# Design review: a helical minibinder against a bacterial beta/gamma crystallin 'Greek key' domain-containing protein

Target sequence: MRRIIYLLLVVAMMTTTITPASASNVHVVGGGNGTCTYDGYHDYFSDVVFASTQVNSGPCSTVKVEAKIKVNGSWTIRSWYGYSGYVERSWGYDDFNWTRHTVWGGPSPAVWKIY

Starting minibinder, 78 residues: EPELSDELKKKIIKALENSERARKDPEGISKEEAKKMNKFFANVMDELEEEAPGSKLADEMREVQRQFRPIIKAIKSR

Computed backbone of the complex, before any changes:
Amino acid sequence: MRRIIYLLLVVAMMTTTITPASASNVHVVGGGNGTCTYDGYHDYFSDVVFASTQVNSGPCSTVKVEAKIKVNGSWTIRSWYGYSGYVERSWGYDDFNWTRHTVWGGPSPAVWKIY
Amino acid sequence: EPELSDELKKKIIKALENSERARKDPEGISKEEAKKMNKFFANVMDELEEEAPGSKLADEMREVQRQFRPIIKAIKSR
Repeated sequence: MRRIIYLLLVVAMMTTTITPASASNVHVVGGGNGTCTYDGYHDYFSDVVFASTQVNSGPCSTVKVEAKIKVNGSWTIRSWYGYSGYVERSWGYDDFNWTRHTVWGGPSPAVWKIY
Repeated sequence: EPELSDELKKKIIKALENSERARKDPEGISKEEAKKMNKFFANVMDELEEEAPGSKLADEMREVQRQFRPIIKAIKSR
């Protein structure tokens, strides 16, 4: 734990000059369900998908983010819930298909995919 | 402080050291190394979230991952 705490502090204090990131596989698709507005987000590169589901306005709180990925030769769906209008996760993959995003709290669940 | 296996602690240390190296010397990291580092960090995060969900450590590591991402993108794009 001492080494971990030290490294967290070192990394947090570092200022770097880096080449600006070039275009990547960033996709944002949002909407509204009459009660809330929200965005689904993913970015994938170098065998990792990073994805989130975020409520931007309204009282919705339960959200989910999912990824359809190939792991060890098999396609599977990984998922995680958030309960404060936000969830994010990353998953390593051998291949990537889509993310799926869900927001509860409107007249019906909003569910959509981003490829 | 969450109870973590010694194996997971070593993986966390390696992930943080990779992030430090990427911040200090991105030019010294090949595209293939960057890919391996990215996937390794994601795997470490997966294990940490399973063992200590919602912990302060998991939140801090996620933030390091967010800062690490653009460096990996820059290396891949070279």

The site on this crystallin-domain protein had two parts. The binder's first helix lay along the target's hydrophobic N-terminal helix. Its second and third helices covered a surface of strands and loops, where target F45, V48 and F50 formed a nonpolar patch bordered by the charges of D43, E88, R89 and D94.

All structures and binding changes described here were computed predictions, not measurements. Each mutant was made from the running best and compared with it.

## The charged edge at target E88 and R89

The first mutant combined R62L and R66F in the binder's third helix. R62 had sat close to the like charge of target R89, while R66 had formed a salt bridge with target E88. The predicted grip on the target loosened greatly, and the starting design was retained. The mutant could not be placed reliably, so there were no new contacts to interpret. Losing the salt bridge and putting two hydrophobic groups beside a charged surface may have outweighed any relief from repulsion, but neither mutation was tested alone.

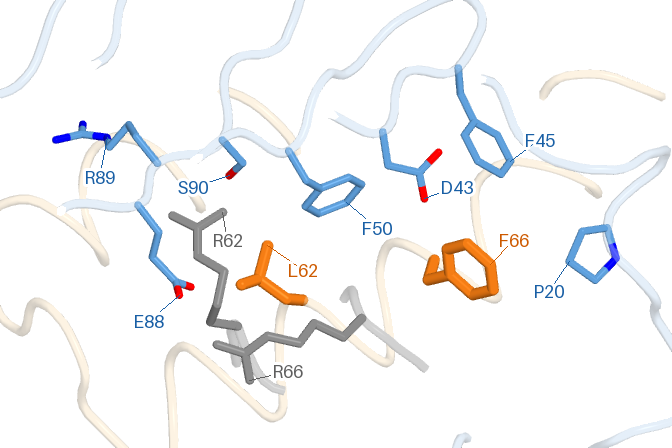
R62L and R66F near target E88, R89 and S90, with old side chains in gray, new ones in orange and target residues in blue. Dashes in these pictures mark polar contacts in a single prediction; the discussion ignores those that don't recur across predictions.

E49D shortened an acidic side chain in the second helix that had rested against target R89 and formed a salt bridge with it. Due to this mutation, the modelled interaction was strongly reinforced, and the mutant became the running best. D49 kept the salt bridge and now lay against target W80. Binder R62 also came into contact with target R89, although binder Q65 lost its hydrogen bond to target S90. The shorter side chain probably let the helix seat better without giving up the charge pair.

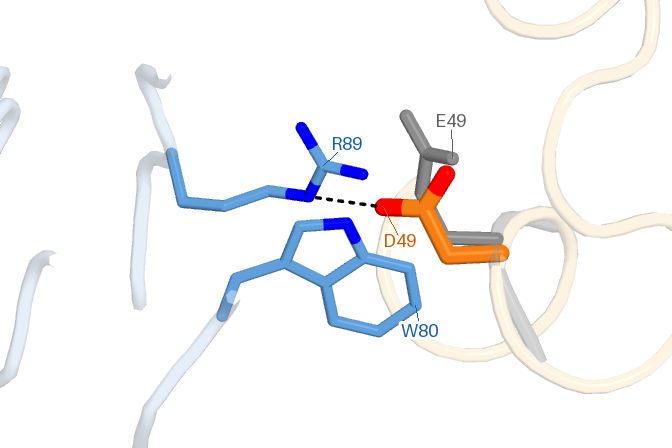
E49D beside target W80 and R89.

## Along the target's N-terminal helix and the following loop

E20Q in the first helix was paired with K76M in the third. E20 had contacted target M14, and K76 had only grazed target F45 and S46. Relative to the running best, the pair seemed to leave predicted complex formation unaffected, and it was not kept. Q20 brushed target L8 and V11, and M76 brushed target S46. The binder shifted, gaining contacts with target R2, I5 and Y6 while losing others with R3 and I4, an exchange that may have roughly balanced.

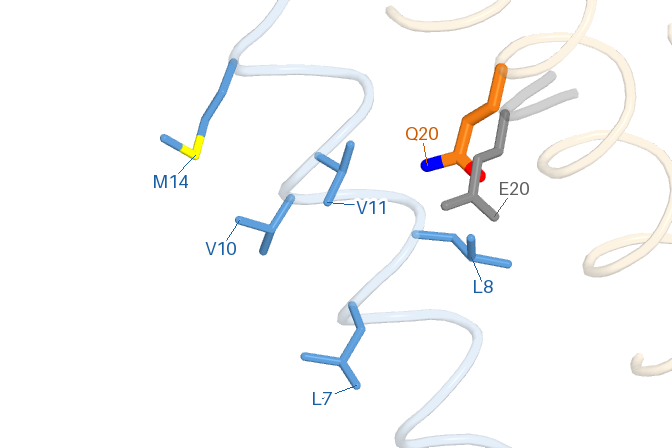
E20Q with target L8, V10, V11 and M14.

I71V trimmed a third-helix residue that had leaned on target T16 and I18. The computed grip neither tightened nor loosened, so isoleucine stayed. Valine scarcely reached those two residues, while binder Q65 met target F50 and recovered its hydrogen bond to S90, and binder R23 bonded to the backbone of target M14. These gains may have offset the smaller contact surface.

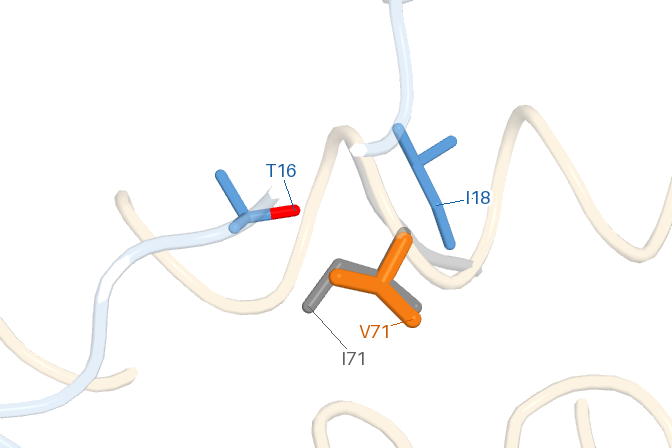
I71V next to target T16 and I18.

I71L changed the branching of the same side chain, again starting from its contacts with target T16 and I18. The predicted interaction was undermined by this mutation, which was dropped. Leucine retained only a faint contact with target T16, and gains elsewhere, including binder P53 against target W80, did not compensate. Isoleucine and valine both branch at the beta carbon, so in this pose shape may have mattered more than size.

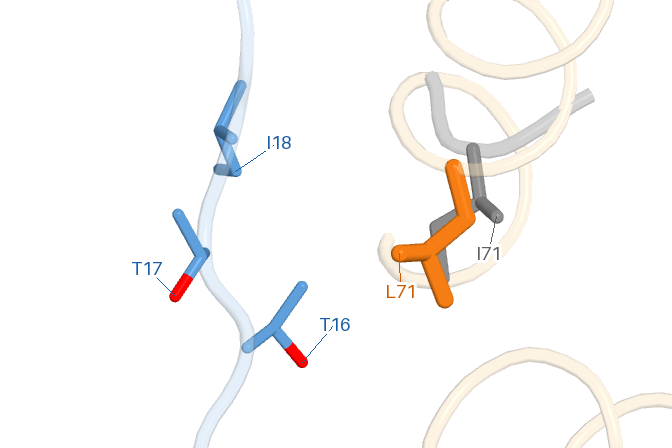
I71L with target T16, T17 and I18.

## The aromatic patch and target D43

R69D reversed a charge in the third helix. Arginine had formed a salt bridge with target D43, hydrogen-bonded to its backbone and lain across target F45 and F50. Relative to the running best, the mutation seemed to strongly disfavor complex formation in the prediction, and it was rejected. No dependable bound arrangement emerged. Aspartate would be expected to repel target D43, and it lacks the long carbon chain that had covered the aromatic rings.

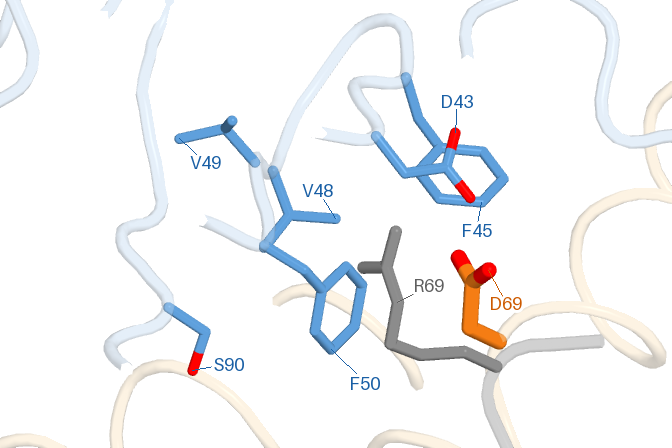
R69D with target D43, F45 and F50.

The next mutant carried R69K and K76H. R69 had engaged target D43, F45 and F50, whereas K76 had made only marginal contact with target F45 and S46. The predicted grip tightened, and both mutations joined E49D in the running best. K69 preserved the salt bridge and the aromatic contacts and hydrogen-bonded to target Y41. H76 settled against target F45 and hydrogen-bonded to S46. Lysine plausibly preserved the useful pairing of charge and carbon chain while histidine filled out the edge of the patch, but their contributions could not be separated.

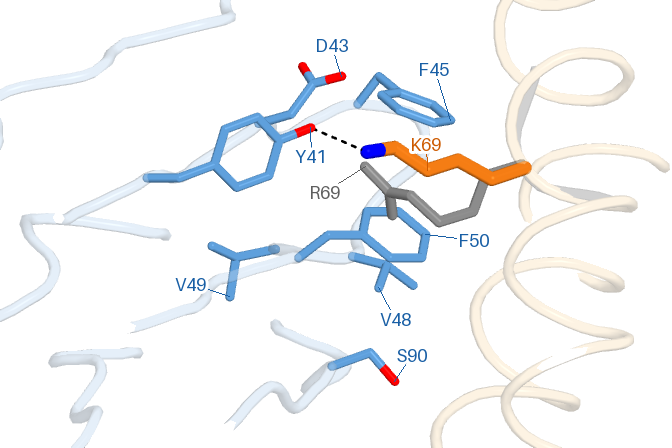
R69K among target Y41, D43, F45 and F50.

## The flanks of the patch and the neighboring target helix

K35L replaced a second-helix lysine that had lain against target S46 and D47. Due to this mutation, the computed interaction was weakened, and lysine was retained. Leucine touched the same residues, though binder A42 lost contact with target S90. The contacts explained little here; a positive, water-compatible side chain may simply have suited this polar, acidic loop better.

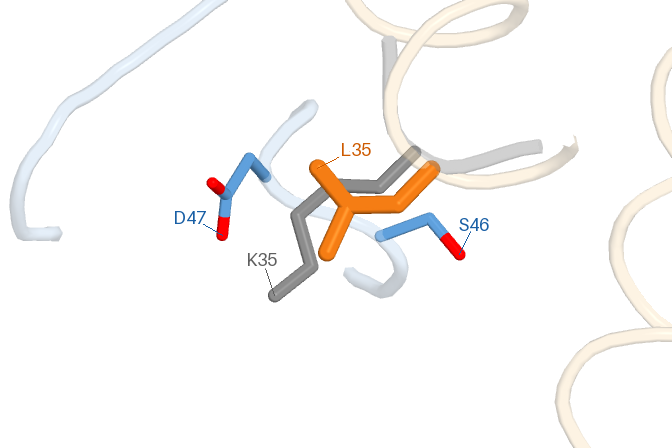
K35L beside target S46 and D47.

D46E in the second helix came with L57E in the third. D46 had formed a salt bridge with target R78, and L57 had skimmed target M1, I4 and L8. Relative to the running best, the pair was predicted to favor complex formation, and both mutations were carried forward. E46 kept its salt bridge and now pressed against target R78 and W91. The binder shifted, and E57 formed a salt bridge with target R2. Longer reach at one position and a new charge pair at the other were both plausible sources of the gain.

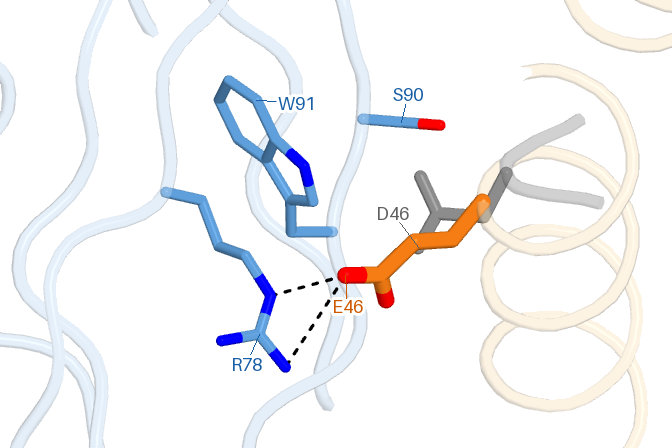
D46E with target R78, S90 and W91.

E20N was combined with K69F. By now E20 had no consistent partner, while K69 engaged target Y41, D43, F45 and F50. The modelled grip loosened sharply, and the mutant was discarded. N20 made only glancing contacts with the target helix. F69 touched target D43, Y44, F45, V48 and F50 but could supply neither the salt bridge nor the hydrogen bond, and binder N38 lost its hydrogen bonds to the backbone of target F45 and S46. Broader nonpolar contact apparently did not replace these polar links, although E20N may have contributed to the loss.

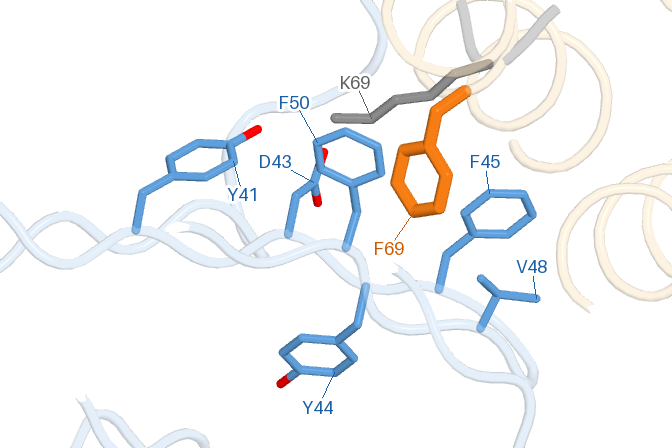
K69F among target Y41, D43, Y44, F45, V48 and F50.

K56F and E60Q removed charges near the start of the third helix, where K56 had brushed target Y6 and E60 had rested against it. With these mutations, the predicted interaction was undisturbed, and the running best stood. Neither new residue held a lasting contact, and binder K73 lost touch with target S22. The contact with target Y6 therefore seemed dispensable.

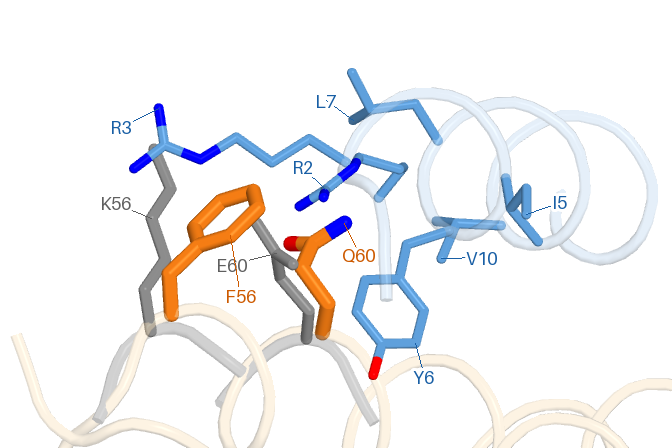
K56F and E60Q near target R2, Y6 and V10.

E60A and K69L altered, respectively, the glutamate against target Y6 and the lysine against target Y41, D43, F45 and F50. Relative to the running best, they seemed to disfavor the computed complex and were not adopted. A60 touched target L9. L69 still covered target F45 and F50 but lost the polar links to Y41 and D43, and binder Q65 let go of target F50 and S90. Since position 60 had just tolerated glutamine, the missing lysine was the likelier cause, though this mutant did not isolate it.

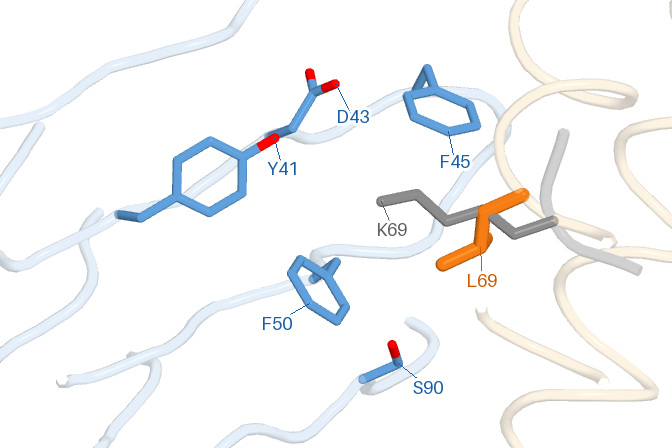
K69L with target Y41, D43, F45 and F50.

L16E in the first helix was paired with P70L in the third. L16 had nestled against target I5 and L8, and P70 had just reached target I18. The predicted grip was neither tighter nor looser, and neither mutation was kept. The binder shifted, leaving both new side chains without a regular partner. Tolerance of a charge in place of leucine suggested that this hydrophobic contact carried little of the interface.

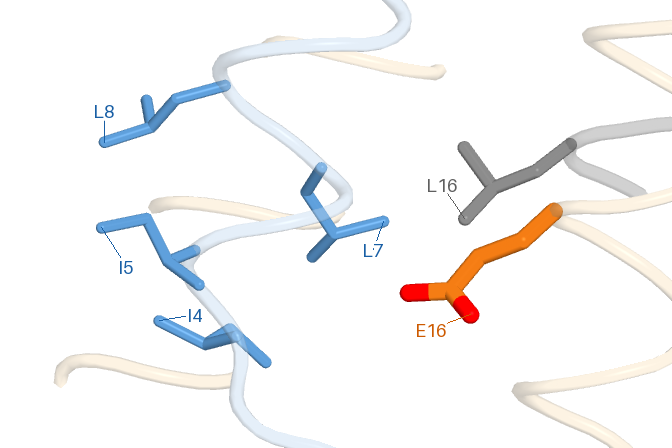
L16E alongside target I4, I5, L7 and L8.

## The strand face and its margins

N38L and E46N both changed the second helix. N38 had hydrogen-bonded to the backbone of target F45 and S46 and touched V48; E46 had paired with target R78 and contacted W91. Due to these mutations, the modelled interaction was severely undermined, and both were rejected. L38 lay against target F45, V48 and F50, but its side chain could not form hydrogen bonds. N46 bonded to target R89 and the backbone of S90 instead of pairing with R78, and binder H76 lost contact with target F45. The missing backbone bonds, the missing salt bridge or both probably accounted for the decline.

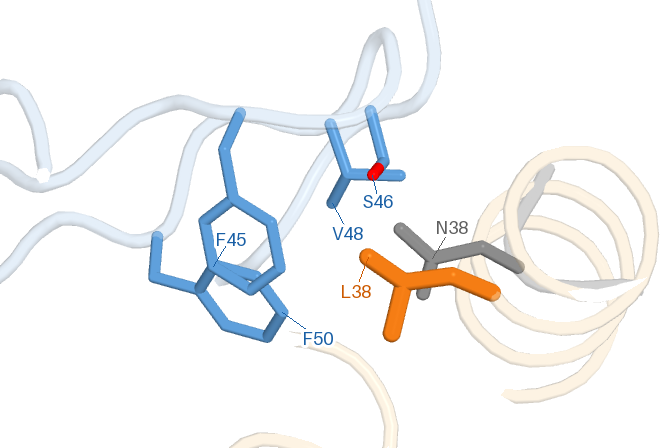
N38L with target F45, S46, V48 and F50.

E1R reversed the side-chain charge at the binder's N terminus, which had faintly touched target R2, and L16F enlarged the residue against target I5 and L8. Relative to the running best, predicted complex formation seemed unaffected, and the pair was set aside. Neither R1 nor F16 engaged the target consistently. As with L16E, giving up the leucine contact appeared to cost little.

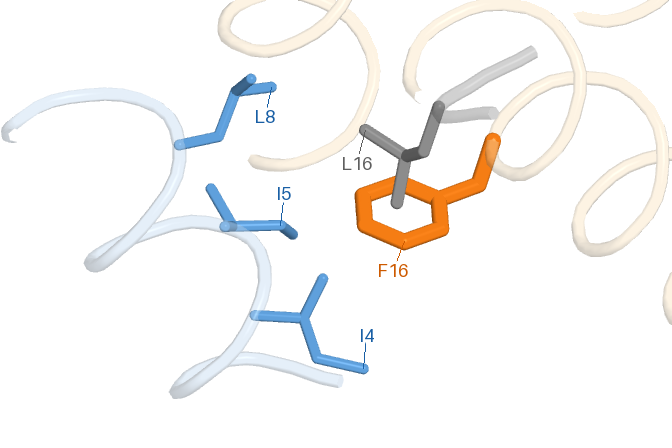
L16F beside target I4, I5 and L8.

E63M was combined with I71L in the third helix. E63 had grazed target M13, and I71 no longer had a stable contact. The computed grip neither tightened nor loosened, leaving the running best unchanged. Neither replacement found a steady partner. The contrast with I71L alone probably reflected the changed pose: once position 71 had left target T16 and I18, its shape had less reason to matter.

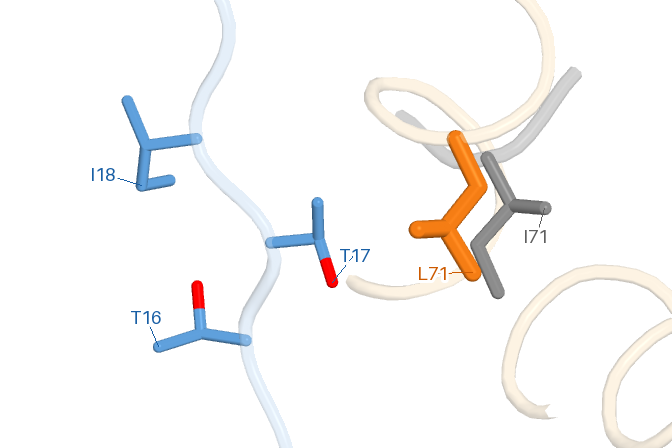
I71L shown with target T16, T17 and I18.

A42K and K69P replaced a small second-helix residue tucked against target V48 and W91 and the lysine contacting target Y41, D43, F45 and F50. The predicted interaction was badly undermined by the pair, which was discarded. The binder had no trustworthy placement. Lysine may have been too large for the alanine's space, while proline would remove the charge at position 69 and could distort the third helix. Either might have sufficed.

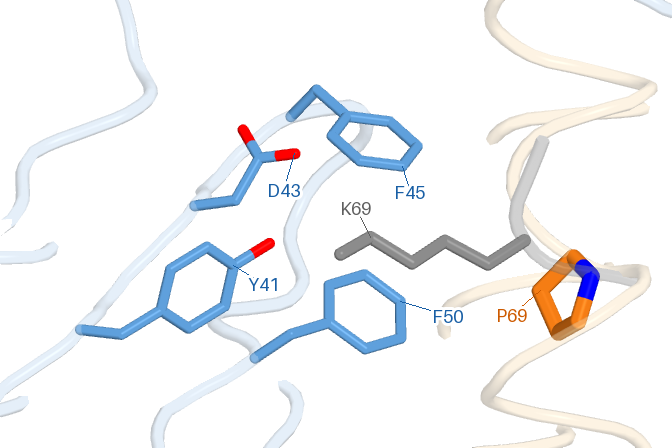
K69P, laid onto the earlier design's pose, with target Y41, D43, F45 and F50.

I72L altered a third-helix residue that had rested on target F45. Relative to the running best, it seemed to leave modelled complex formation unaffected, and isoleucine stayed. Leucine made the same contact, suggesting that either aliphatic shape could cover this side of the ring.

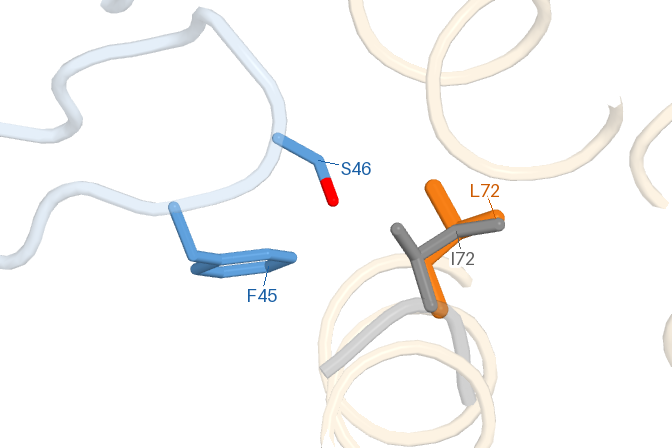
I72L next to target F45 and S46.

## The interface as a whole

The best design overall carried D46E, E49D, L57E, R69K and K76H. It was predicted to bind far better than the starting design, and its interface was modelled with confidence.

Final sequence: EPELSDELKKKIIKALENSERARKDPEGISKEEAKKMNKFFANVMEELDEEAPGSKEADEMREVQRQFKPIIKAIHSR

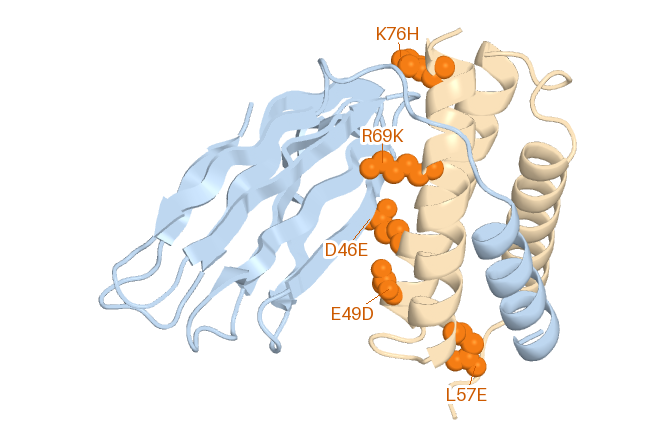
The final complex, with the target in pale blue, the binder in pale orange and the side chains that differ from the start as orange spheres.

The predictions favored a binder whose second and third helices covered the target's aromatic residues while satisfying the polar groups around them. Binder position 69 was best served by a long, positive side chain that crossed target F45 and F50 and paired with D43. Aspartate there was strongly disfavored, and mutants with phenylalanine, leucine or proline also fell back, though each carried a second mutation. Nearby, isoleucine or leucine suited position 72, and histidine at 76 was favored together with K69.

On the second helix, the clearest preference was for aspartate at 49, facing target R89 and W80. Lysine was preferred to leucine at 35. Less directly, the double mutants supported asparagine at 38 for the target backbone, a small residue at 42, and glutamates at 46 and third-helix position 57 for target R78 and R2. Binder positions 16, 56, 60, 63 and 70 tolerated some changes without predicted gain. The main thing to avoid was trading a polar anchor for hydrophobic bulk: every mutant that did so at binder position 35, 38, 66 or 69 was predicted to bind less well.